# Antibody Fv mutations against a Fusobacterium DUF1934 protein

The target is a DUF1934 domain-containing protein from Fusobacterium.

Target sequence: MGGTAIKGNFILKIKDSYNEESFEKLAGEMEGELKEDIENINFFLKNSQNEYSIKLENKELSLIRNSENKLNINLKFNGEKNNFFYKIENFKQNFLVLGEKYSYNIKNKSFEFSYLLLDENHDEINKITITVEQL

Starting Fv, numbered sequentially along each chain: VH: QVQLVQSGAEVKKPGASVKVSCKAFGYTFVIYYIHWVRQAPGQGLEWVGWINPLFANTNYAQKFQGRVTMTRDTSISTAYMELSRLRSDDTAVYYCARKEFKRRHFDIWGQGTMVTVSS VL: DIQMTQSPSSVSASVGDRVTIACRASESISNQLNWYQQRPGKAPQLLIYAASNLESGVPSRFSGSGSGTDFTLTINSLQPEDFATYYCQQSERYPRTFGGGTKLEIK

The predicted pose of the binder on its target:
């Protein structure tokens, strides 16, 4: 039951729990078995500023963004925290991330996932929700 | 100790662009939003937009959409605001201001950068 | 956009006076109203957030109240350093919007 990659335009939305929201229009492709209890989905999306790879498989999610630097976030949705190693040239900061949930909305053609961003003392810094909507 | 220090005053002609810098000291730069607010001479305050330095994502006031670009360089803890196609009514002091993720207010402001647009 | 209306636009007062500054939002902003003080030639500084919470280091003679659309800043027993312009700002929605300011002058 493999799917063919769907090419087109997408909106990537980043929202935190404190009413901060941003949108980014991207072109690219997605592939996966699109259902509400989604088990796999892959996105490869880009615009003039950024390139994203978002992959869900085996209840784990990899988010990679390439721009002037590279962000790499890996989430487990089983209560386990992962390191998020933030690095730009000589600046380094270690965070923790904890996947909370993911879902696919068939009606809206949107994939959504959320995670907690924590400091090294395990204190919550923010909660991030990312939505990728097919246009 | 916690402070935001901005670049110096600029004089520009209509049609030019300006890029204002805002360097952060004394805190973890990437976990606070940087907002930009301007104040025309003798006028009140007007919100321009924000950048989240961690992800470099942005949100701009509709009035500036297409003319403003906000960026940052995390290696030197510096945010930037670039405003293009300048007009005389862009003459203002431009402030950067810090906002904690869990708050909605600006707790630390830069000293301001005067941008004068005149022929 | 949410319009913020401040009144009065200016007020003359003496050291030791009590001054009340009003701020009205064009639609409900619950308690999401902040107050900033701006001395001449300086950047704004936060006084009060979420209508009534005093920022650390701000003198207790400052207080804020209100919710919904009507808010007040009260300064009890004015001091010489309080002569400045005061701005309210809603933080319920984007764009963030400010009142027109209230200039507090010495009588």
């Amino acid at each position: 039951m493999g799917g063919t990659a769907i090419k087109g335009n997408f909106i990537l939305k980043i929202k935190d729990s404190y009413n901060e929201e941003s949108f980014e229009k991207l072109a690219g492709e997605m592939e996966g078995e699109l259902k509400e209890d989604i088990e796999n989905i892959n996105f490869f999306l880009k615009n003039s500023q950024n390139e994203y790879s978002i992959k869900l498989e085996n209840k784990e999610l990899s988010l990679i963004r390439n721009s002037e630097n590279k962000l790499n976030i890996n989430l487990k949705f089983n209560g386990e925290k992962n390191n998020f190693f933030y690095k730009i040239e000589n600046f380094k900061q270690n965070f923790l991330v904890l996947g909370e949930k993911y879902s696919y909305n068939i009606k809206n053609k949107s994939f959504e996932f959320s995670y907690l961003l924590l400091d090294e003392n395990h204190d919550e810094i923010n909660k991030i929700t990312i939505t990728v909507e097919q246009l | 100790q916690v402070q935001l220090v901005q670049s110096g005053a600029e004089v520009k002609k209509p049609g030019a662009s300006v890029k204002v810098s805002c360097k952060a000291f004394g805190y973890t730069f990437v976990i606070y939003y940087i907002h930009w607010v301007r104040q025309a001479p003798g006028q009140g305050l007007e919100w321009v937009g924000w950048i989240n330095p961690l992800f470099a994502n942005t949100n701009y006031a509709q009035k500036f959409q297409g003319r403003v670009t906000m960026t940052r360089d995390t290696s030197i803890s510096t945010a930037y605001m670039e405003l293009s196609r300048l007009r005389s009514d862009d003459t203002a002091v431009y402030y950067c201001a810090r906002k904690e993720f869990k708050r909605r207010h600006f707790d630390i402001w830069g000293q301001g950068t005067m941008v004068t647009v005149s022929s | 956009d949410i319009q913020m209306t401040q009144s009065p636009s200016s007020v003359s007062a003496s050291v030791g006076d009590r001054v009340t500054i009003a701020c009205r939002a064009s639609e409900s902003i619950s308690n999401q109203l902040n107050w900033y003080q701006q001395r001449p030639g300086k950047a704004p500084q936060l006084l009060i957030y979420a209508a009534s919470n005093l920022e650390s280091g701000v003198p207790s003679r400052f207080s804020g109240s209100g919710s919904g659309t009507d808010f007040t800043l009260t300064i009890n027993s004015l001091q010489p350093e309080d002569f400045a312009t005061y701005y309210c700002q809603q933080s319920e929605r984007y764009p963030r919007t400010f009142g027109g300011g209230t200039k507090l002058e010495i009588k």

Every structure and every effect on binding described here is computed rather than measured.

## Trial 1: VH F101→Q

VH F101, in CDR-H3, rests against target I125 and N126. With glutamine in its place, predicted affinity rises, and this variant becomes the running best.

Q101 only grazes target Y18 and I125, but contacts appear elsewhere: VH R104 and VL R96 reach target N19, and VH W50 meets target S22. Removing the bulky ring may let the neighboring loops settle more favorably.

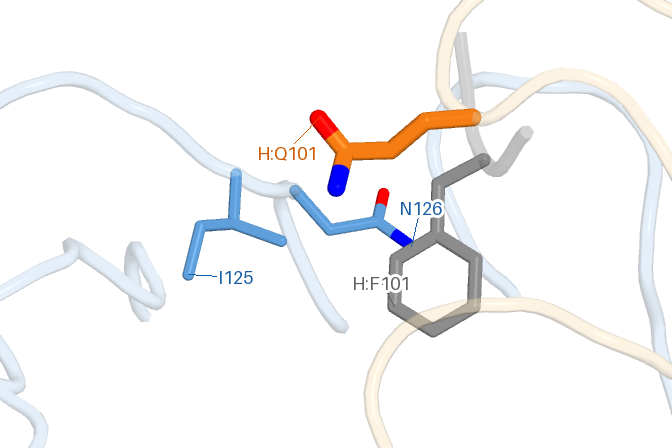
VH F101→Q beside target I125 and N126, with the old side chain gray, the new one orange and target residues blue. Dashes in these pictures mark polar contacts in a single prediction; some don't hold up in repeat predictions, and the text doesn't count them.

## Trial 2: VH W50→Y and VL E92→Y

VH W50, in CDR-H2, hydrogen-bonds to target E20 and lies along the E20–S22 strand. VL E92, in CDR-L3, bonds to target N19 through its backbone. Changing both to tyrosine is predicted to weaken binding greatly, and the pair is dropped.

VH Y50 still touches target E20 and bonds to the E21 backbone, but loses the E20 hydrogen bond and the S22 contact. VL Y92 hardly reaches target N19. Tyrosine may cover the strand less well than tryptophan, though either mutation could be responsible.

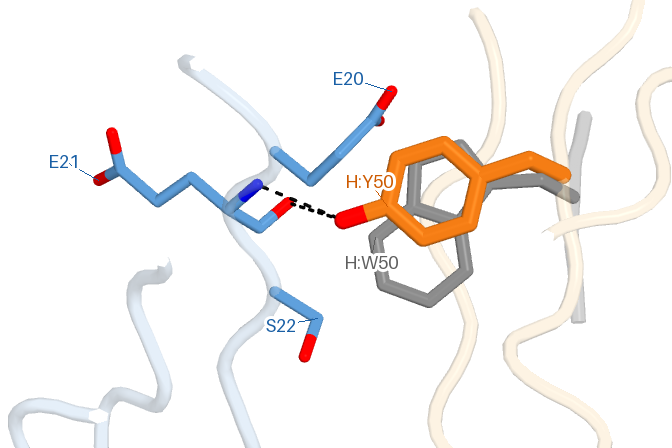
VH W50→Y with target E20, E21 and S22.

## Trial 3: VH T58→V and VL R96→H

VH T58, in CDR-H2, brushes target S22, while VL R96, in CDR-L3, hydrogen-bonds to target N19. Predicted affinity hardly moves with valine and histidine there, so the running best stands.

VH V58 remains peripheral, and VL H96 trades the N19 bond for a faint contact with target E20. VH K102 loses its bond to the target E124 backbone, while VH Q101 gains packing against target Y18. These shifts may offset one another.

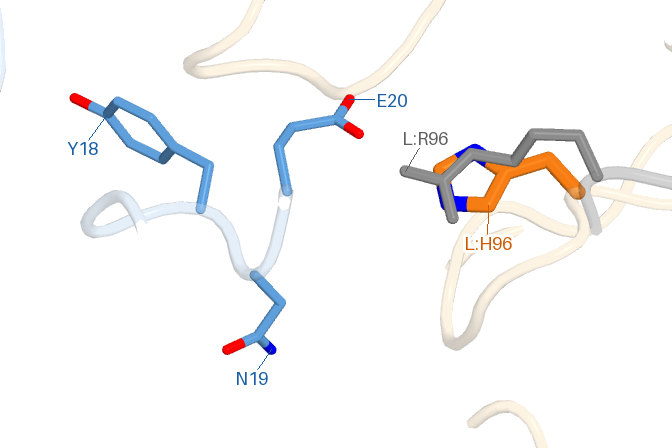
VL R96→H near target Y18, N19 and E20.

## Trial 4: VH A56→L

VH A56, in CDR-H2, makes only glancing contact with target R65. Leucine is expected to leave affinity about the same and is not kept.

L56 skims target R65, S67 and N69. These polar neighbors probably offer little surface against which to bury a hydrophobic side chain.

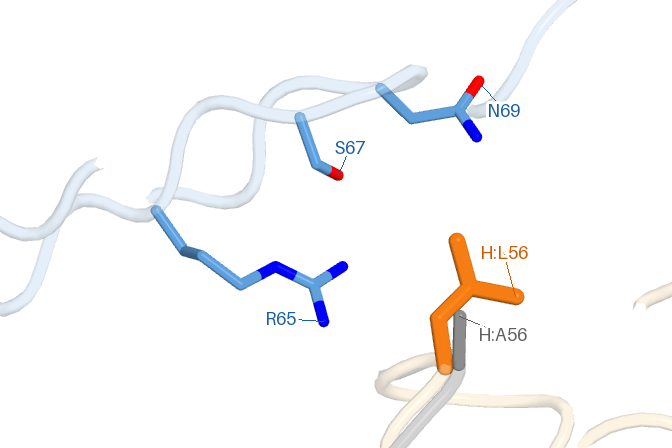
VH A56→L near target R65, S67 and N69.

## Trial 5: VH N57→F

The amide of VH N57, in CDR-H2, hydrogen-bonds to target S22. Predicted affinity falls sharply with phenylalanine, so asparagine stays.

F57 leans on target I14 but cannot supply the S22 bond, and VL R96 also loses its bond to target N19. The hydrophobic contact apparently fails to compensate for placing a large ring where a polar partner was.

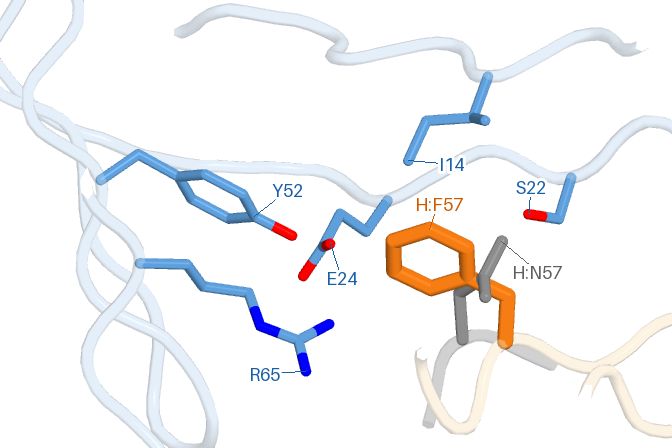
VH N57→F among target I14, S22, E24, Y52 and R65.

## Trial 6: VH Q101→L

In the running best, VH Q101 lightly touches target Y18 and I125. Leucine makes no appreciable difference to predicted binding, and glutamine is retained.

L101 packs against target I125, as phenylalanine did. Since leucine and glutamine fare alike, the gain in trial 1 probably owes more to losing the aromatic ring than to adding polarity.

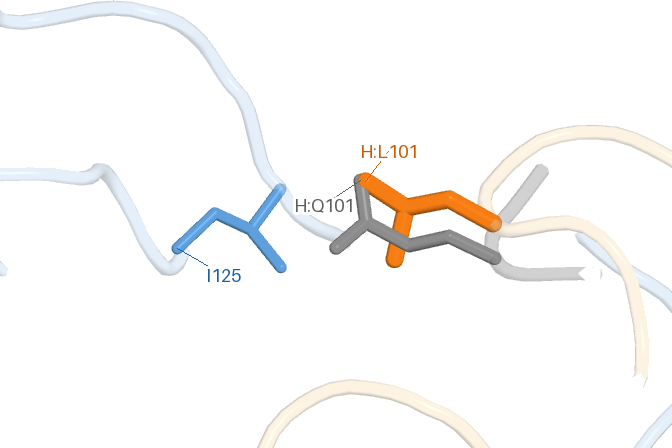
VH Q101→L beside target I125.

## Trial 7: VH I31→H

VH I31, in CDR-H1, sits against the hydrophobic target residues F95 and I125. Histidine is expected to reduce affinity severely and is discarded.

H31 cannot be placed reliably in the model, so its contacts offer no explanation. A polar ring may simply suit this nonpolar patch poorly.

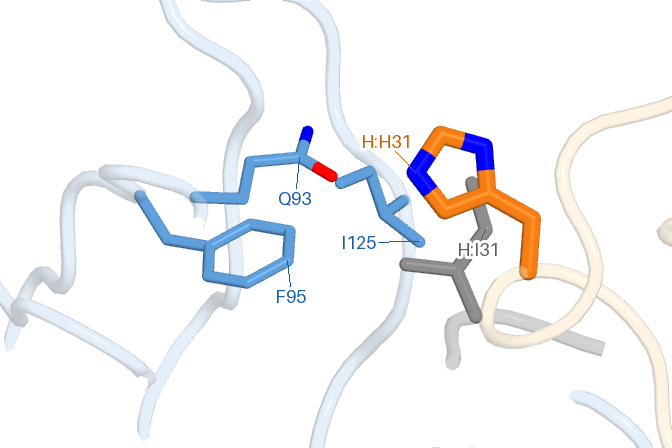
VH I31→H with target Q93, F95 and I125.

## Trial 8: VH I31→L

This mutation puts leucine in place of VH I31, against target F95 and I125. Predicted affinity holds steady, and isoleucine stays.

L31 keeps both contacts. Together with trial 7, this suggests that the patch favors an aliphatic side chain but tolerates different branching.

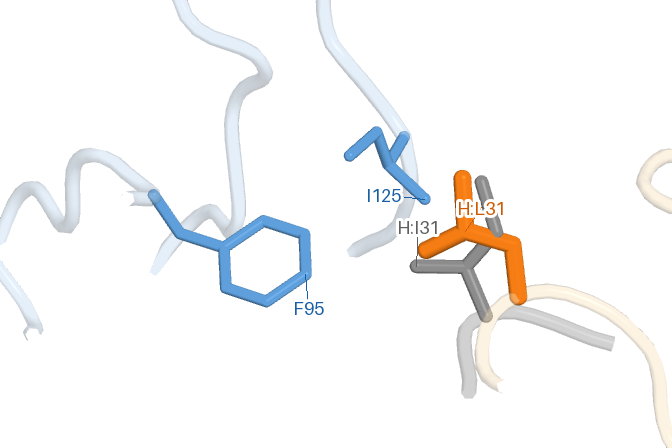
VH I31→L with target F95 and I125.

## Trial 9: VH V30→I

VH V30, also in CDR-H1, nestles against target Y86 and F91. The isoleucine variant is predicted to bind about as well as the running best and is not carried forward.

I30 additionally reaches target F95, while the bond between VL R96 and target N19 disappears. Valine may already provide most of the useful packing in this aromatic cluster.

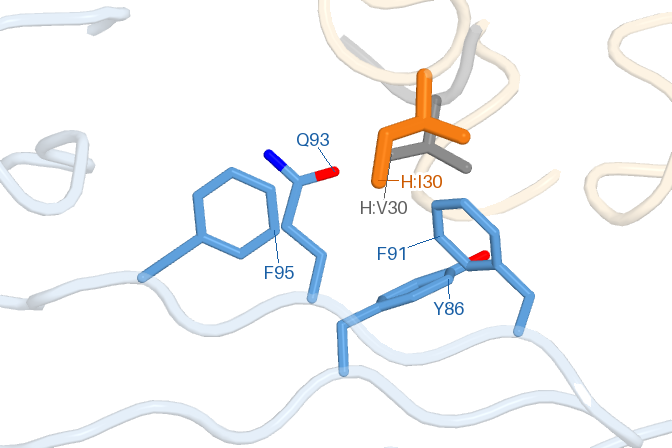
VH V30→I among target Y86, F91, Q93 and F95.

## Trial 10: VH N57→S

Serine shortens VH N57, the hydrogen-bond partner of target S22. The mutation is predicted to weaken binding and is set aside.

S57 scarcely reaches S22, so both replacements at this position lose that bond, pointing to a need for polarity and sufficient length. VL R96 again lets go of target N19, but that also happened in trial 9 without a net penalty.

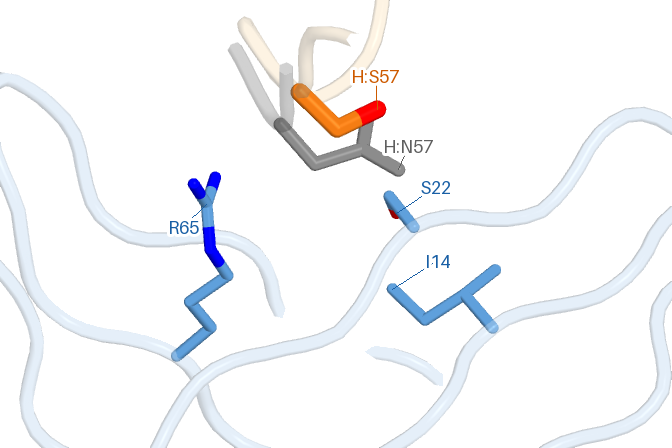
VH N57→S near target I14, S22 and R65.

## Trial 11: VH T58→Q

Glutamine replaces VH T58, which lies just within reach of target S22. Computed affinity is essentially unchanged, so threonine remains.

Q58 is no more engaged than threonine, although VH Q101 settles against target I125. As with valine in trial 3, this position seems too peripheral to matter much.

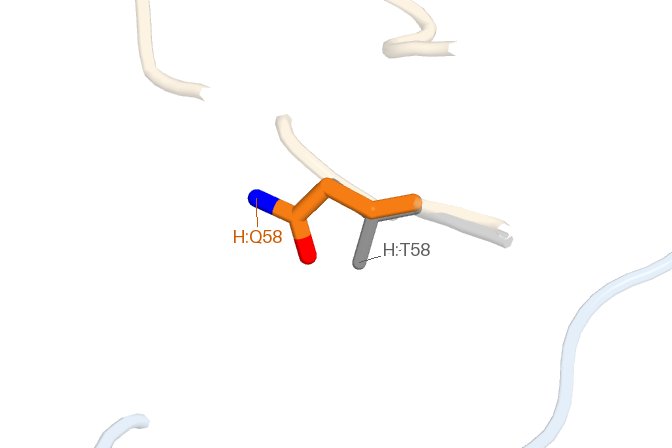
VH T58→Q, with no target residue close enough to draw.

## Trial 12: VH Y33→N and VH R104→S

VH Y33, in CDR-H1, hydrogen-bonds to target D16 and contacts E20. VH R104, in CDR-H3, lies against target N19. Shrinking both leaves predicted affinity roughly level, and neither mutation is kept.

S104 has no stable target contact, but N33 and VH H35 now hydrogen-bond to target E20. VL R96 also switches from target N19 to a salt bridge with E20. New bonds around this carboxylate plausibly balance the losses.

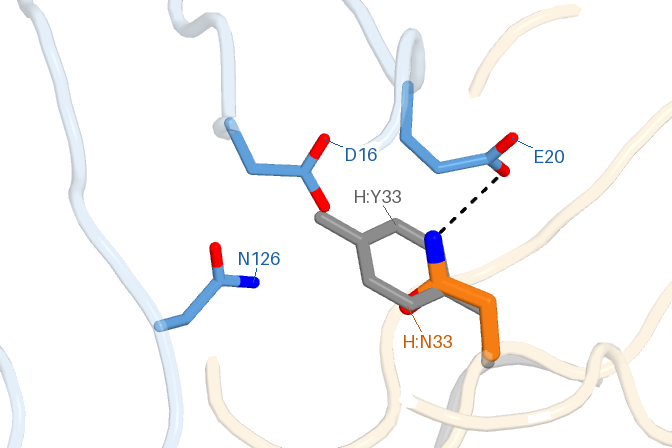
VH Y33→N with target D16, E20 and N126.

## Trial 13: VH H35→Y and VH A56→K

VH H35, in CDR-H1, only just reaches target E20, and VH A56 is similarly marginal beside target R65. Together, tyrosine and lysine are expected to enhance affinity, and both enter the running best.

Y35 packs against target E20 and hydrogen-bonds to it. K56 lies along target R65, bonds to N50 and forms a salt bridge with E68. VL R96 gains a salt bridge to target E20. Both longer side chains seem to reach polar partners their predecessors missed, but this trial cannot divide the credit.

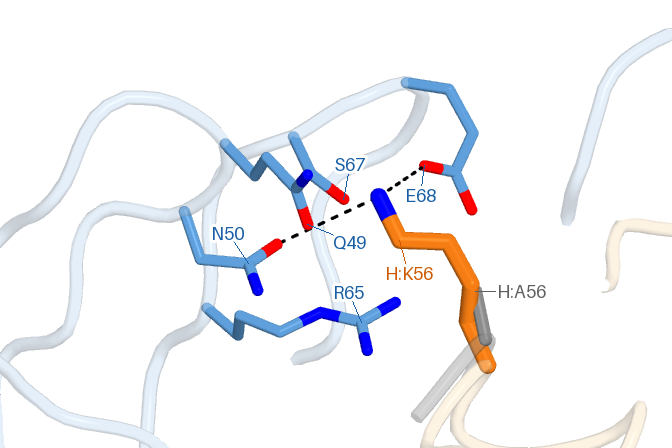
VH A56→K among target Q49, N50, R65, S67 and E68.

## Trial 14: VL R96→N

VL R96 now forms a salt bridge with target E20. Predicted affinity rises when asparagine replaces it, giving a new running best.

N96 merely skirts target Y18, N19 and E20. Elsewhere, the VH I31 backbone bonds to target Y18, and VH Y33 shifts its packing from target E20 to D16 and Y18, while some other contacts lapse. With VH Y35 and K99 also serving E20, arginine may be redundant, and its removal may allow a better fit around Y18. The histidine in trial 3 was tested without VH Y35.

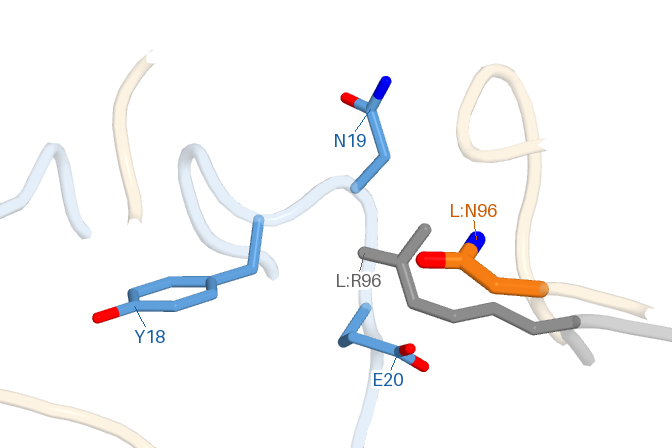
VL R96→N beside target Y18, N19 and E20.

## Trial 15: VH Y35→H

VH Y35, which touches and hydrogen-bonds to target E20, reverts to histidine. Predicted affinity falls, so tyrosine is retained.

H35 makes little contact with E20, and VH I31 and Y33 lose their hold on target Y18. This single mutation shows that Y35 contributes in this background, probably through its longer reach. The separate contribution of VH K56 remains unknown.

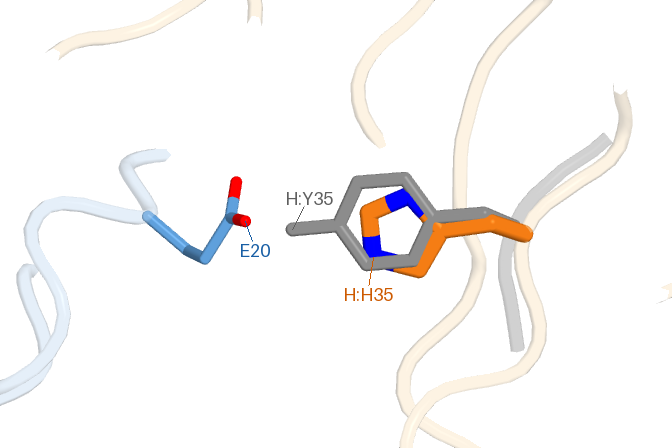
VH Y35→H beside target E20.

## The overall best and what the predictions favor

The best design comes from trial 14 and carries VH H35→Y, A56→K and F101→Q with VL R96→N. It is predicted to bind far more strongly than the start.

Final Fv: VH: QVQLVQSGAEVKKPGASVKVSCKAFGYTFVIYYIYWVRQAPGQGLEWVGWINPLFKNTNYAQKFQGRVTMTRDTSISTAYMELSRLRSDDTAVYYCARKEQKRRHFDIWGQGTMVTVSS VL: DIQMTQSPSSVSASVGDRVTIACRASESISNQLNWYQQRPGKAPQLLIYAASNLESGVPSRFSGSGSGTDFTLTINSLQPEDFATYYCQQSERYPNTFGGGTKLEIK

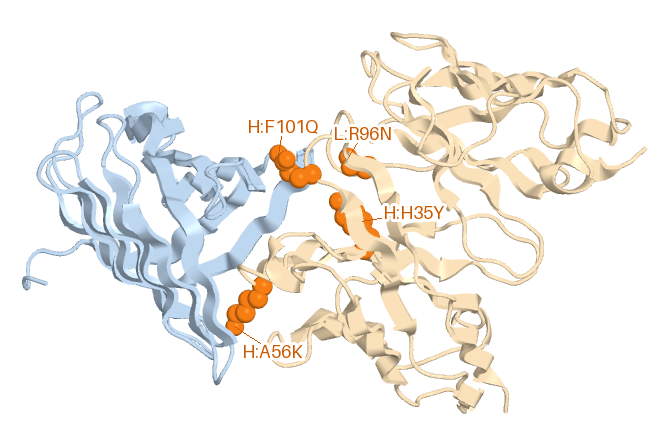
The final complex, with the target pale blue, the binder pale orange and side chains that differ from the start shown as orange spheres.

Along the target's E20–S22 strand, the predictions favor hydrogen-bonding side chains with enough reach, notably tyrosine at VH 35 and asparagine at VH 57. VH W50 covers this strand, and VH K99 supplies a salt bridge to E20. The target's hydrophobic patch of Y86, F91, F95 and I125 suits aliphatic residues at VH 30 and 31, alongside the unvaried VH L54.

Glutamine or leucine is preferred over phenylalanine at VH 101, and asparagine over arginine at VL 96 with VH Y35 present. Lysine at VH 56 finds polar partners, though it was only tested in a pair, and VH 58 appears permissive. The predictions argue against histidine at VH 31 or 35, a bulky ring or shortened side chain at VH 57, and the combination of tyrosines at VH 50 and VL 92.